Target, the peptidyl-dipeptidase MftE of mycofactocin biosynthesis from Mycobacteriaceae (possibly one domain of it): MNSAYHRRVALRSELGNSTSSQLRDTSPTILIPVGSTEQHGPHLPLDTDTRIATAVARAVTADLDGSDHDQYLLAPAIAYGASGEHEGFAGTVSIGTAALTTVLVEYGRSWKPCARRVVFVNGHGGNLEAMRSAVRLLRTEGRDAAWCPCIAE

Starting binder, a 76-residue minibinder: SEFDFLDFELTPEQKKIMEEVLKNPPESMQEIFEDLADELGEDFFDEDFDYKEYILENIQKSVNLLKAMLEAFKVR

Predicted structure:
Amino acid sequence: MNSAYHRRVALRSELGNSTSSQLRDTSPTILIPVGSTEQHGPHLPLDTDTRIATAVARAVTADLDGSDHDQYLLAPAIAYGASGEHEGFAGTVSIGTAALTTVLVEYGRSWKPCARRVVFVNGHGGNLEAMRSAVRLLRTEGRDAAWCPCIAE
Amino acid sequence: SEFDFLDFELTPEQKKIMEEVLKNPPESMQEIFEDLADELGEDFFDEDFDYKEYILENIQKSVNLLKAMLEAFKVR
């Protein structure tokens, strides 16, 4: 089975491939990759963190999809993060910690009765303050929110 | 340590599940890892360094951590 076919089978578990009617009466766990657009030296692409976070979330979604009653959906990635420490490098785009926190909070709030859990998969260290602040607030509001780092270091 | 990023305590059962998954990654994930490494290396090459192998190791650790966390969340 080639890579393109495998990717398309896994994509049926993508949030963006669903209609509202298909999600009615479901209880999915949503995995949201959160990355950045920033320099990584001369040898890695600007969207490296986004690529890693998306790949990690997709791999776990594909692994869990076929054997569980729980539903897992991969959301589109948030590809701009808090990259202020890399300002001045060509191609680096930072939306800032405050704006990223707001995006994460509002994303988590959008999941009312049909979602069970939101998990942000974070690929960029500069996002940590926003990530922790947003998840803490969402959990204080009674929502089942969490986040997971991508790089073990 | 590896779980310090959580703002809440895991139950003892959840911690045990996370530790078990992290110690014994599923063998079935190997094909998924290779497919992901190919995707990440698509249109991006550096012949002087094995960036595919470096990226693959980092994806594998991250996948194992996320999988362990989601498995732990299945129980209370």
């Amino acid at each position: 089975m080639n890579s393109a076919y495998h990717r398309r089978v896994a994509l049926r578990s993508e949030l963006g491939n669903s209609t509202s009617s298909q999600l009615r009466d479901t209880s999915p766990t949503i995995l949201i990759p959160v990355g950045s657009t920033e320099q990584h030296g001369p040898h890695l692409p600007l969207d490296t963190d986004t690529r890693i976070a998306t790949a990690v979330a997709r791999a776990v979604t594909a692994d869990l999809d076929g054997s569980d009653h729980d539903q897992y959906l991969l959301a589109p990635a948030i590809a701009y993060g808090a990259s202020g420490e890399h300002e001045g490098f060509a191609g680096t785009v930072s939306i800032g910690t405050a704006a990223l926190t707001t995006v994460l909070v509002e994303y988590g709030r959008s999941w009312k009765p049909c979602a069970r859990r939101v998990v942000f998969v974070n690929g960029h260290g500069g996002n940590l303050e926003a990530m922790r602040s947003a998840v803490r607030l969402l959990r204080t509001e009674g929502r089942d929110a969490a986040w997971c780092p991508c790089i073990a270091e | 340590s590896e779980f310090d990023f959580l703002d809440f305590e895991l139950t003892p059962e959840q911690k045990k599940i996370m530790e078990e998954v992290l110690k014994n990654p599923p063998e079935s994930m190997q094909e998924i890892f290779e497919d992901l490494a190919d995707e990440l290396g698509e249109d991006f090459f550096d012949e002087d360094f094995d960036y595919k192998e470096y990226i693959l190791e980092n994806i594998q650790k991250s996948v194992n951590l996320l999988k362990a966390m989601l498995e732990a969340f299945k129980v209370r």

The binder sat on a mostly apolar patch of the target with charges around it. One side was a helical face holding Arg51, Ile52, Ala55, Val56, Ala59, Val60 and Asp63; beside it lay strand residues Leu31, Tyr72, Val121, Trp147, Cys148 and Pro149, then a loop of Cys150, Ile151 and Ala152. Arg132, Arg136 and Arg139 formed a positive cluster at one edge. The binder reached this site with an N-terminal loop (Phe5 to Phe8), its second helix (Ile32 to Leu40) and its long third helix (Tyr51 to Phe73). Every structure and outcome described here was computed by a structure prediction model, and none was measured. All mutations are in the binder, and each trial was compared with the running best.

Trial 1 combined D46S, aspartate 46 to serine, with L70W. Asp46, in a loop, had only slight contact with the target's His43, while Leu70, on the third helix, was buried against the target's Leu31, Leu64 and Tyr72. The pair was predicted to destabilize the complex greatly, and the running best stayed as it was. The model gave no reliable placement, so there are no new contacts to read; tryptophan may simply have been too bulky for leucine's place.

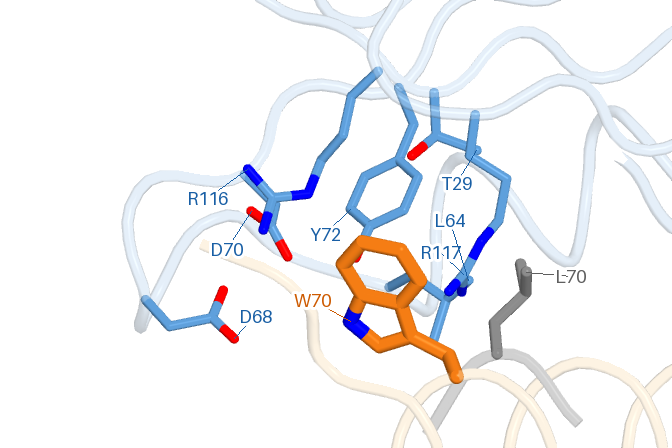
L70W beside the target's Leu64, Asp70 and Tyr72, with the old side chain in gray, the new one in orange and the target's residues in blue. Dashes in these pictures mark polar contacts in a single prediction; the text follows the consensus of the predictions, so the two can differ.

Trial 2 brought together E39I, L65H and M69E. Glu39 had formed a salt bridge with the target's Arg58, Leu65 had covered Cys148 and Pro149, and Met69 had also touched Cys148. Predicted binding was far weaker, and the mutations were dropped. Again no dependable pose emerged. A likely reason is that the set removed a useful charge from beside an arginine and put polar groups against an apolar strand.

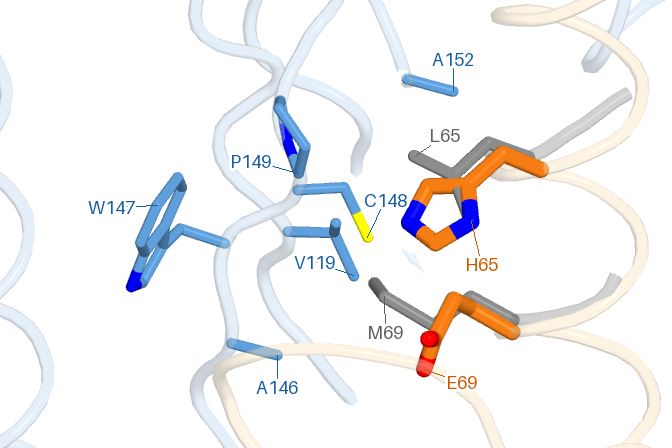
L65H and M69E near the target's Trp147, Cys148 and Pro149.

Trial 3 tested F44L, L65Y and L66Y. Phe44 had rested on the target's His43, Leu44 and Pro45, Leu65 on Cys148 and Pro149, and Leu66 on Val60, Val121 and Cys148. The triple mutant came out far behind in the prediction, leaving the running best in place. With no trustworthy pose, the cause can only be inferred: two larger, partly polar tyrosines may not have fitted where leucines had been.

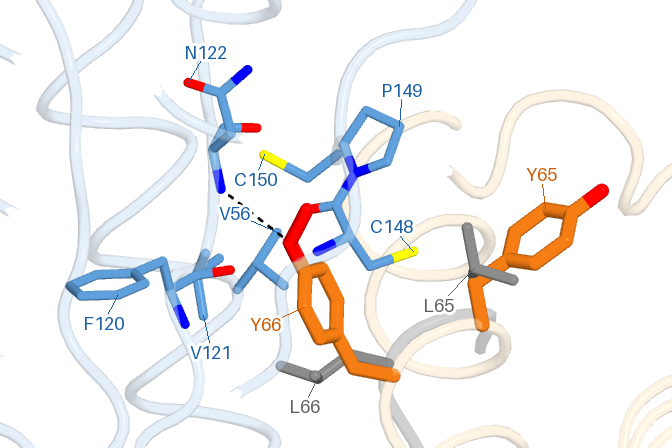
L65Y and L66Y near the target's Val121, Cys148 and Pro149.

Trial 4 joined D35V, L66I and K67H. Asp35 had no steady partner, Leu66 touched the target's Val60, Val121 and Cys148, and Lys67 paired with Asp63 while lying against Leu64. Predicted binding was much weaker, so nothing was kept. Val35 gained the target's Ala55 and Ile66 held all its predecessor's contacts, but His67 had only a hydrogen bond to Asp63. Losing lysine's full positive charge there may have contributed, though the contacts hardly account for so large a drop.

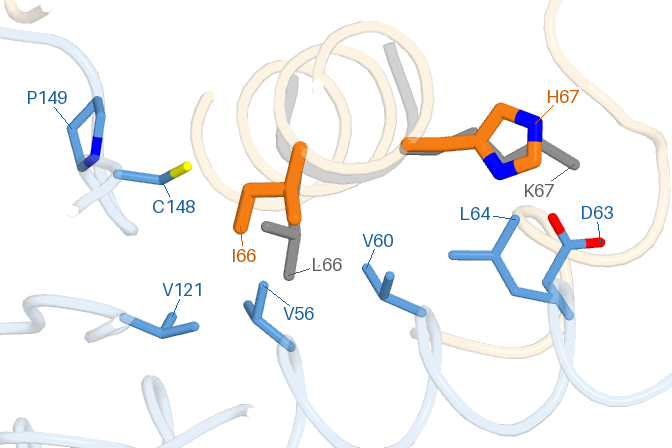
L66I and K67H near the target's Val60, Asp63, Leu64 and Cys148.

Trial 5 paired Y51L with N58L, both on the third helix. Tyr51 had touched the target's Leu44, and Asn58 had touched Ile151. The pair was predicted to stabilize the complex, and both mutations entered the running best. Leu51 kept Leu44, while Leu58 now met Ile52, Cys150, Ile151 and Ala152. An apolar side chain plausibly suits that apolar pocket better than an amide, although the two changes were not tested apart.

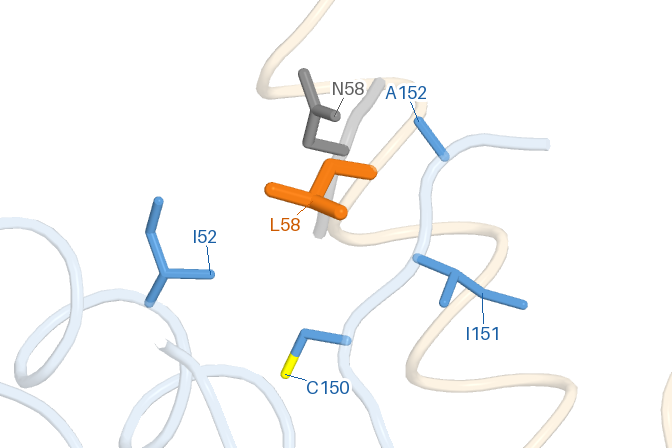
N58L among the target's Ile52, Cys150, Ile151 and Ala152.

Trial 6 tried F5M, Y54V and S62T. Phe5 had covered the target's Trp147, Cys148 and Pro149; Tyr54 had lain on Ala152; Ser62 had touched Val56 and Cys150, its side chain hydrogen-bonded to the backbone of Ile151. This version came out behind in the prediction and was set aside. Met5 kept only Pro149, adding a backbone hydrogen bond to Arg132, and Val54 lost the target altogether. Thr62 kept both neighbors but moved its hydrogen bond to the backbone of Cys150. The lost contact at positions 5 and 54 probably mattered.

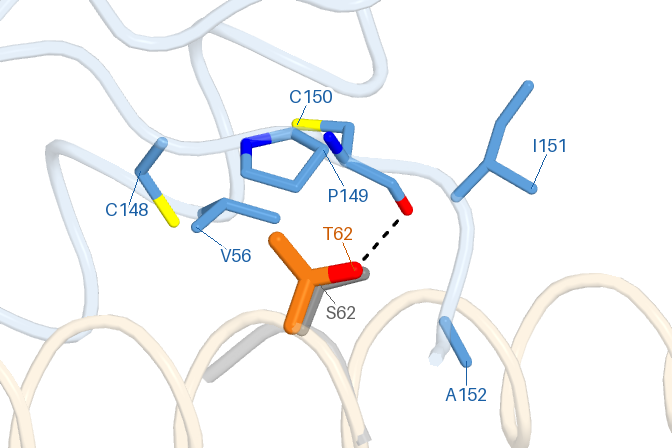
S62T near the target's Val56, Cys150 and Ile151.

Trial 7 combined K61R with E71A. Lys61's side chain had hydrogen-bonded to the backbone of the target's Ala152 and lain near Glu153, while Glu71 had made slight contact with Leu64. Predicted binding was about the same, so the running best was unchanged. Arg61 only grazed Ile151, Ala152 and Glu153, and Ala71 touched nothing steadily. Position 61 kept its positive charge near Glu153, which may be why little was lost.

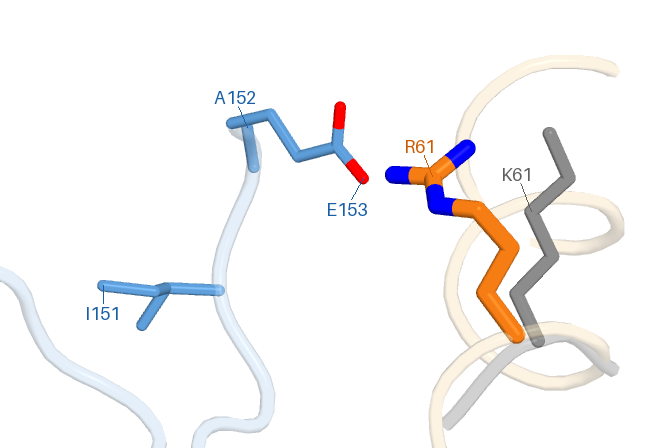
K61R near the target's Ile151, Ala152 and Glu153.

Trial 8 put K61R together with F45L and I59G. Phe45 had no steady contact, Ile59 only brushed the target's Val56, and Lys61 had the contacts just described. Predicted binding was stronger, and all three mutations were carried forward. Leu45 now reached His43, Gly59 still only brushed Val56, and the unchanged Phe33 gained Ala55 and Val56. Since K61R had made little difference alongside E71A, the gain may owe more to F45L, I59G or both, but no trial separated them.

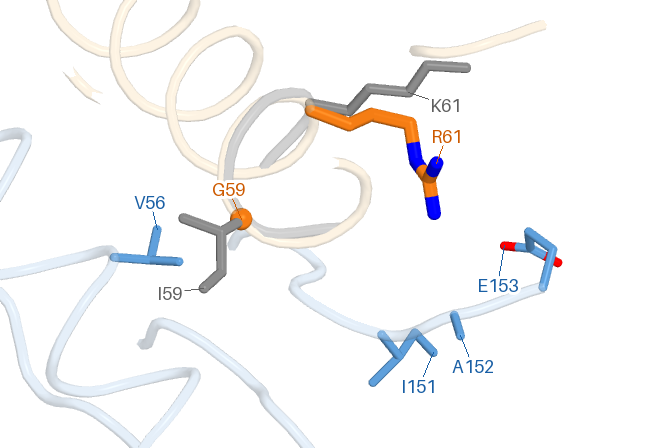
I59G and K61R near the target's Val56, Ala152 and Glu153.

Trial 9 changed three apolar positions through F8L, L45A and L65K. Phe8 had lain on the target's Arg139, Leu45 on His43, and Leu65 on Cys148 and Pro149. The model saw no real difference, and the running best stood. Leu8 kept Arg139 and Ala45 lost His43, while Lys65 still covered Cys148 and Pro149, probably with the carbon chain that lysine carries beneath its charge.

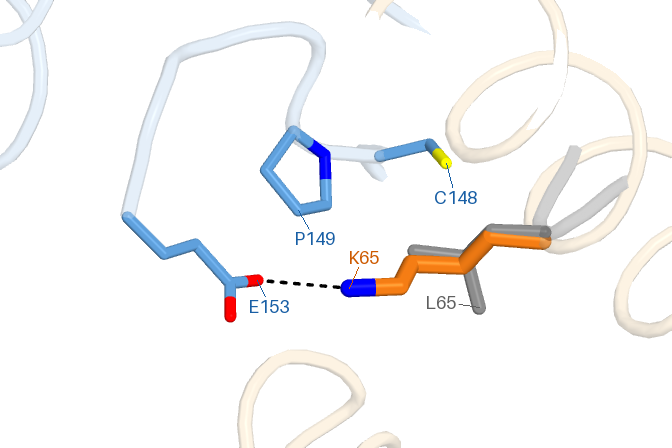
L65K near the target's Cys148, Pro149 and Glu153.

Trial 10 introduced F5K, F33Y and V63T. Phe5 had covered the target's Trp147, Cys148 and Pro149, Phe33 had rested on Ala55 and Val56, and Val63 on Val56 and Val60. Predicted binding was again level, and none was adopted. Lys5 exchanged its apolar contacts for a salt bridge with Glu153, Tyr33 kept both neighbors, and Thr63 kept only Val60. The new charge pair may have offset what was lost.

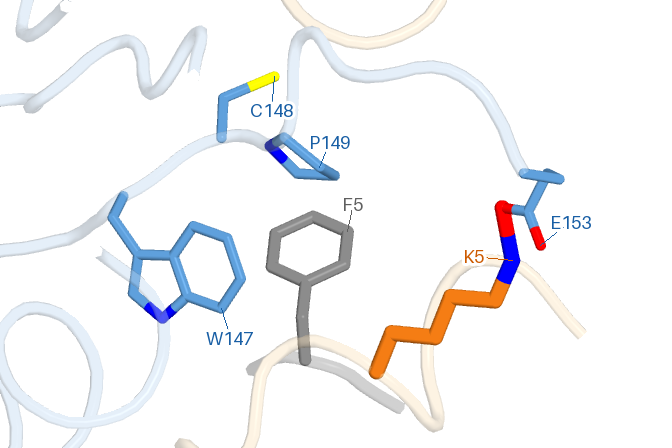
F5K near the target's Trp147, Pro149 and Glu153.

Trial 11 tested L40D, G59A and L70M. Leu40 had lain against the target's Pro45, Thr48 and Arg51, Gly59 had brushed Val56, and Leu70 had filled the space by Leu31, Leu64 and Tyr72. The combination was predicted to destabilize the complex, so it was not kept. Asp40 made no steady contact, Ala59 behaved like glycine, and Met70 kept Leu64 and met Val119 but lost Leu31 and Tyr72. Swapping an apolar side chain for a charged one at position 40 is a likely part of the cost.

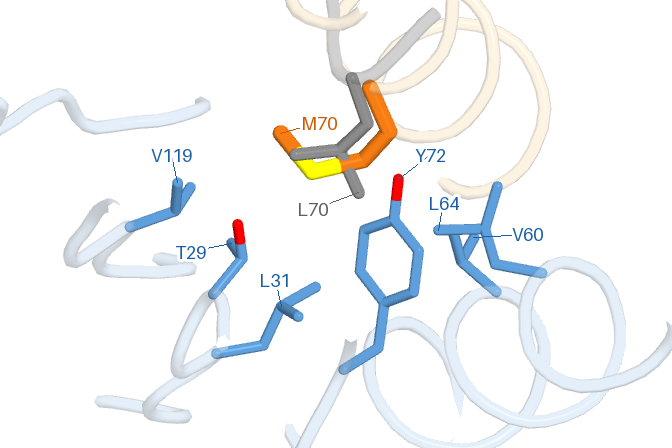
L70M near the target's Leu31, Leu64, Tyr72 and Val119.

Trial 12 combined F33Y, E39A and D43T. Phe33 had lain on the target's Ala55 and Val56, while Glu39 and Asp43 had only light contact with Arg51 and His43. Predicted binding was weaker, and the running best remained. This time Tyr33 lost its contacts, as did Thr43; Ala39 touched Arg51 and formed a backbone hydrogen bond to it. Removing Glu39's negative charge beside arginines may have hurt.

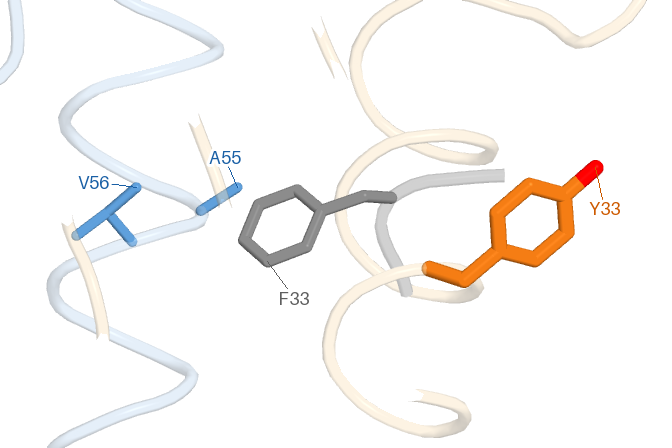
F33Y near the target's Ala55 and Val56.

Trial 13 joined F5L, L45S and S62V. Phe5 had covered the target's Trp147, Cys148 and Pro149, Leu45 had touched His43, and Ser62 had touched Val56 and Cys150. The result fell far behind in the prediction and was discarded. Leu5 kept only Pro149, Ser45 barely met His43, and Val62 retained both neighbors. The smaller side chain at position 5 probably gave up useful contact, but that alone does not explain so large a loss.

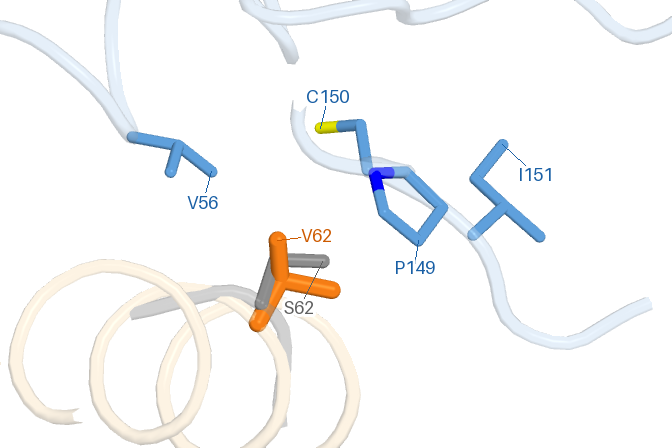
S62V near the target's Val56, Cys150 and Ile151.

Trial 14 made F8D, G59A and M69Q. Phe8 had lain on the target's Arg139, Gly59 had grazed Val56, and Met69 had touched Cys148. The complex was predicted to be strongly destabilized, and the mutations went no further. Asp8 found no steady partner despite the nearby arginines, Ala59 changed little, and Gln69 kept Cys148 while its side chain hydrogen-bonded to the backbone of Trp147. The unchanged Asp7 also lost its salt bridge with Arg136, a plausible part of the penalty.

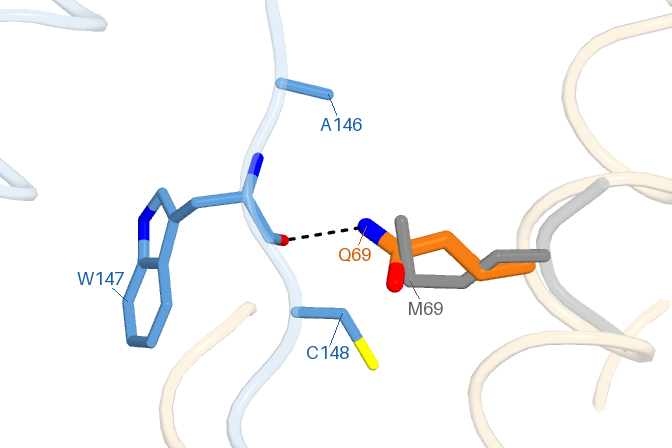
M69Q near the target's Ala146, Trp147 and Cys148.

Trial 15 returned to F33Y, now with Y54F and E71Q. Phe33 had rested on the target's Ala55 and Val56, Tyr54 on Ala152, and Glu71 lightly on Leu64. Predicted binding was weaker, and the running best was retained. Tyr33 again lost its contacts, whereas Phe54 and Gln71 kept theirs. Glu39 gained a salt bridge with Arg58, so the contacts were mixed; the loss at position 33 is one possible cause.

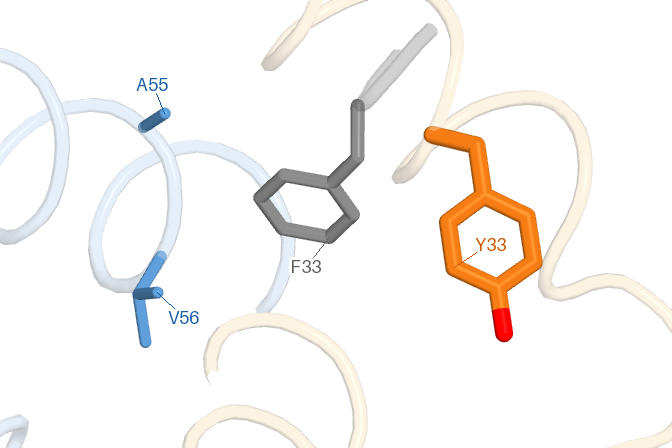
F33Y, here tested with Y54F and E71Q, near the target's Ala55 and Val56.

Trial 16 assembled E39M, L58Q and M69G. Glu39 had light contact with the target's Arg51, Leu58 had sat on Ile52 and Ile151, and Met69 had touched Cys148. Predicted binding dropped sharply, and the running best was untouched. No dependable pose was produced, so contacts cannot explain the drop; losing apolar side chains at 58 and 69 is a reasonable suspicion.

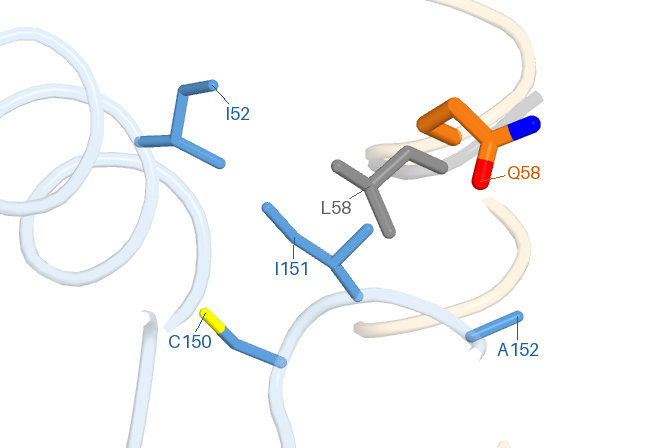
L58Q near the target's Ile52, Cys150, Ile151 and Ala152.

Trial 17 grouped D7E, M29D and E71K. Asp7 had formed a salt bridge with the target's Arg136, Met29 had touched Ala59 and Asp63, and Glu71 had made slight contact with Leu64. The group came out ahead in the prediction, and all three mutations joined the running best. Glu7 now formed salt bridges with both Arg132 and Arg136, while Asp29 and Lys71 had no steady contact. Glutamate's extra length, with the same charge, may explain the second pairing, but the gain belongs to the group.

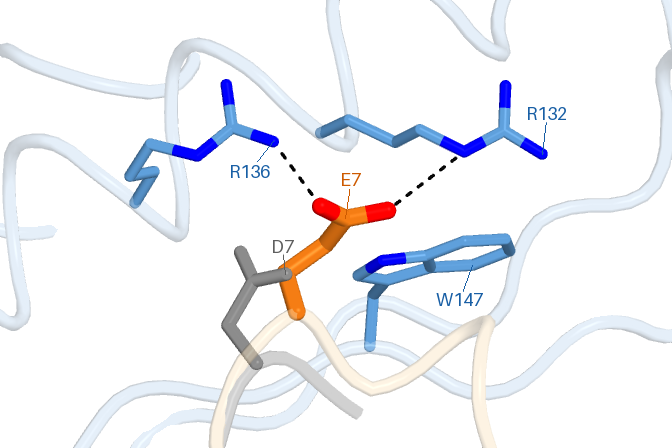
D7E near the target's Arg132, Arg136 and Trp147.

The last running best was therefore the overall best, carrying D7E, M29D, F45L, Y51L, N58L, I59G, K61R and E71K. Its binding was predicted to be far stronger than the starting design's.

Final design: SEFDFLEFELTPEQKKIMEEVLKNPPESDQEIFEDLADELGEDFLDEDFDLKEYILELGQRSVNLLKAMLKAFKVR

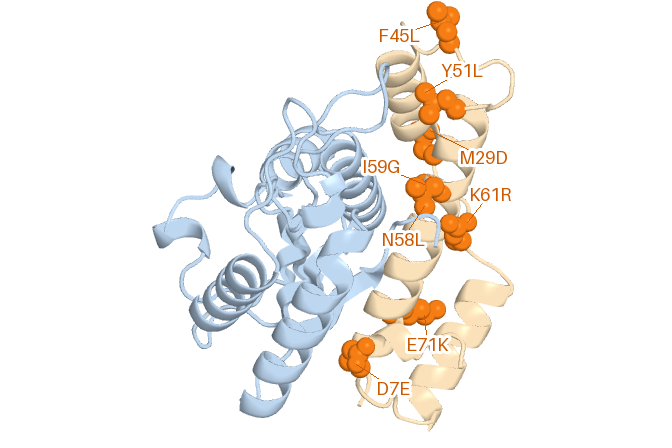
The whole final complex, with the target in pale blue, the binder in pale orange and the side chains that differ from the start as orange spheres.

Taken together, the predictions favor a binder whose third helix presents apolar side chains to this target. Leucines at 58, 66 and 70 and methionine at 69 cover the target's Ile52, Val60, Cys148, Ile151, Leu31 and Tyr72. Every trial that replaced one of these four did worse, except the one that brought leucine to 58, though always alongside other changes. Position 65 needs reach over Cys148 and Pro149: leucine served, and lysine was tolerated, while histidine and tyrosine appeared only in much weaker combinations.

On the second helix, an apolar residue at 40 and phenylalanine at 33 are the safer choices; tyrosine at 33 was level once and behind twice. Glutamate at 39 suits the target's Arg51 and Arg58, and its replacements all came in weaker sets. At the N-terminal loop, an acid at 7 answers Arg132 and Arg136, with glutamate reaching both. Phenylalanine at 5 covers Trp147 and Pro149, and lysine there held level by pairing with Glu153, whereas methionine and leucine came in weaker sets. Lysine at 67 matches Asp63.

What to avoid, on this evidence, is polar or oversized side chains in the apolar center, an acid at position 8 or 40, and the assumption that a kept contact means kept binding. Because mutations were always tested in groups, each of these preferences remains a prediction worth testing one change at a time.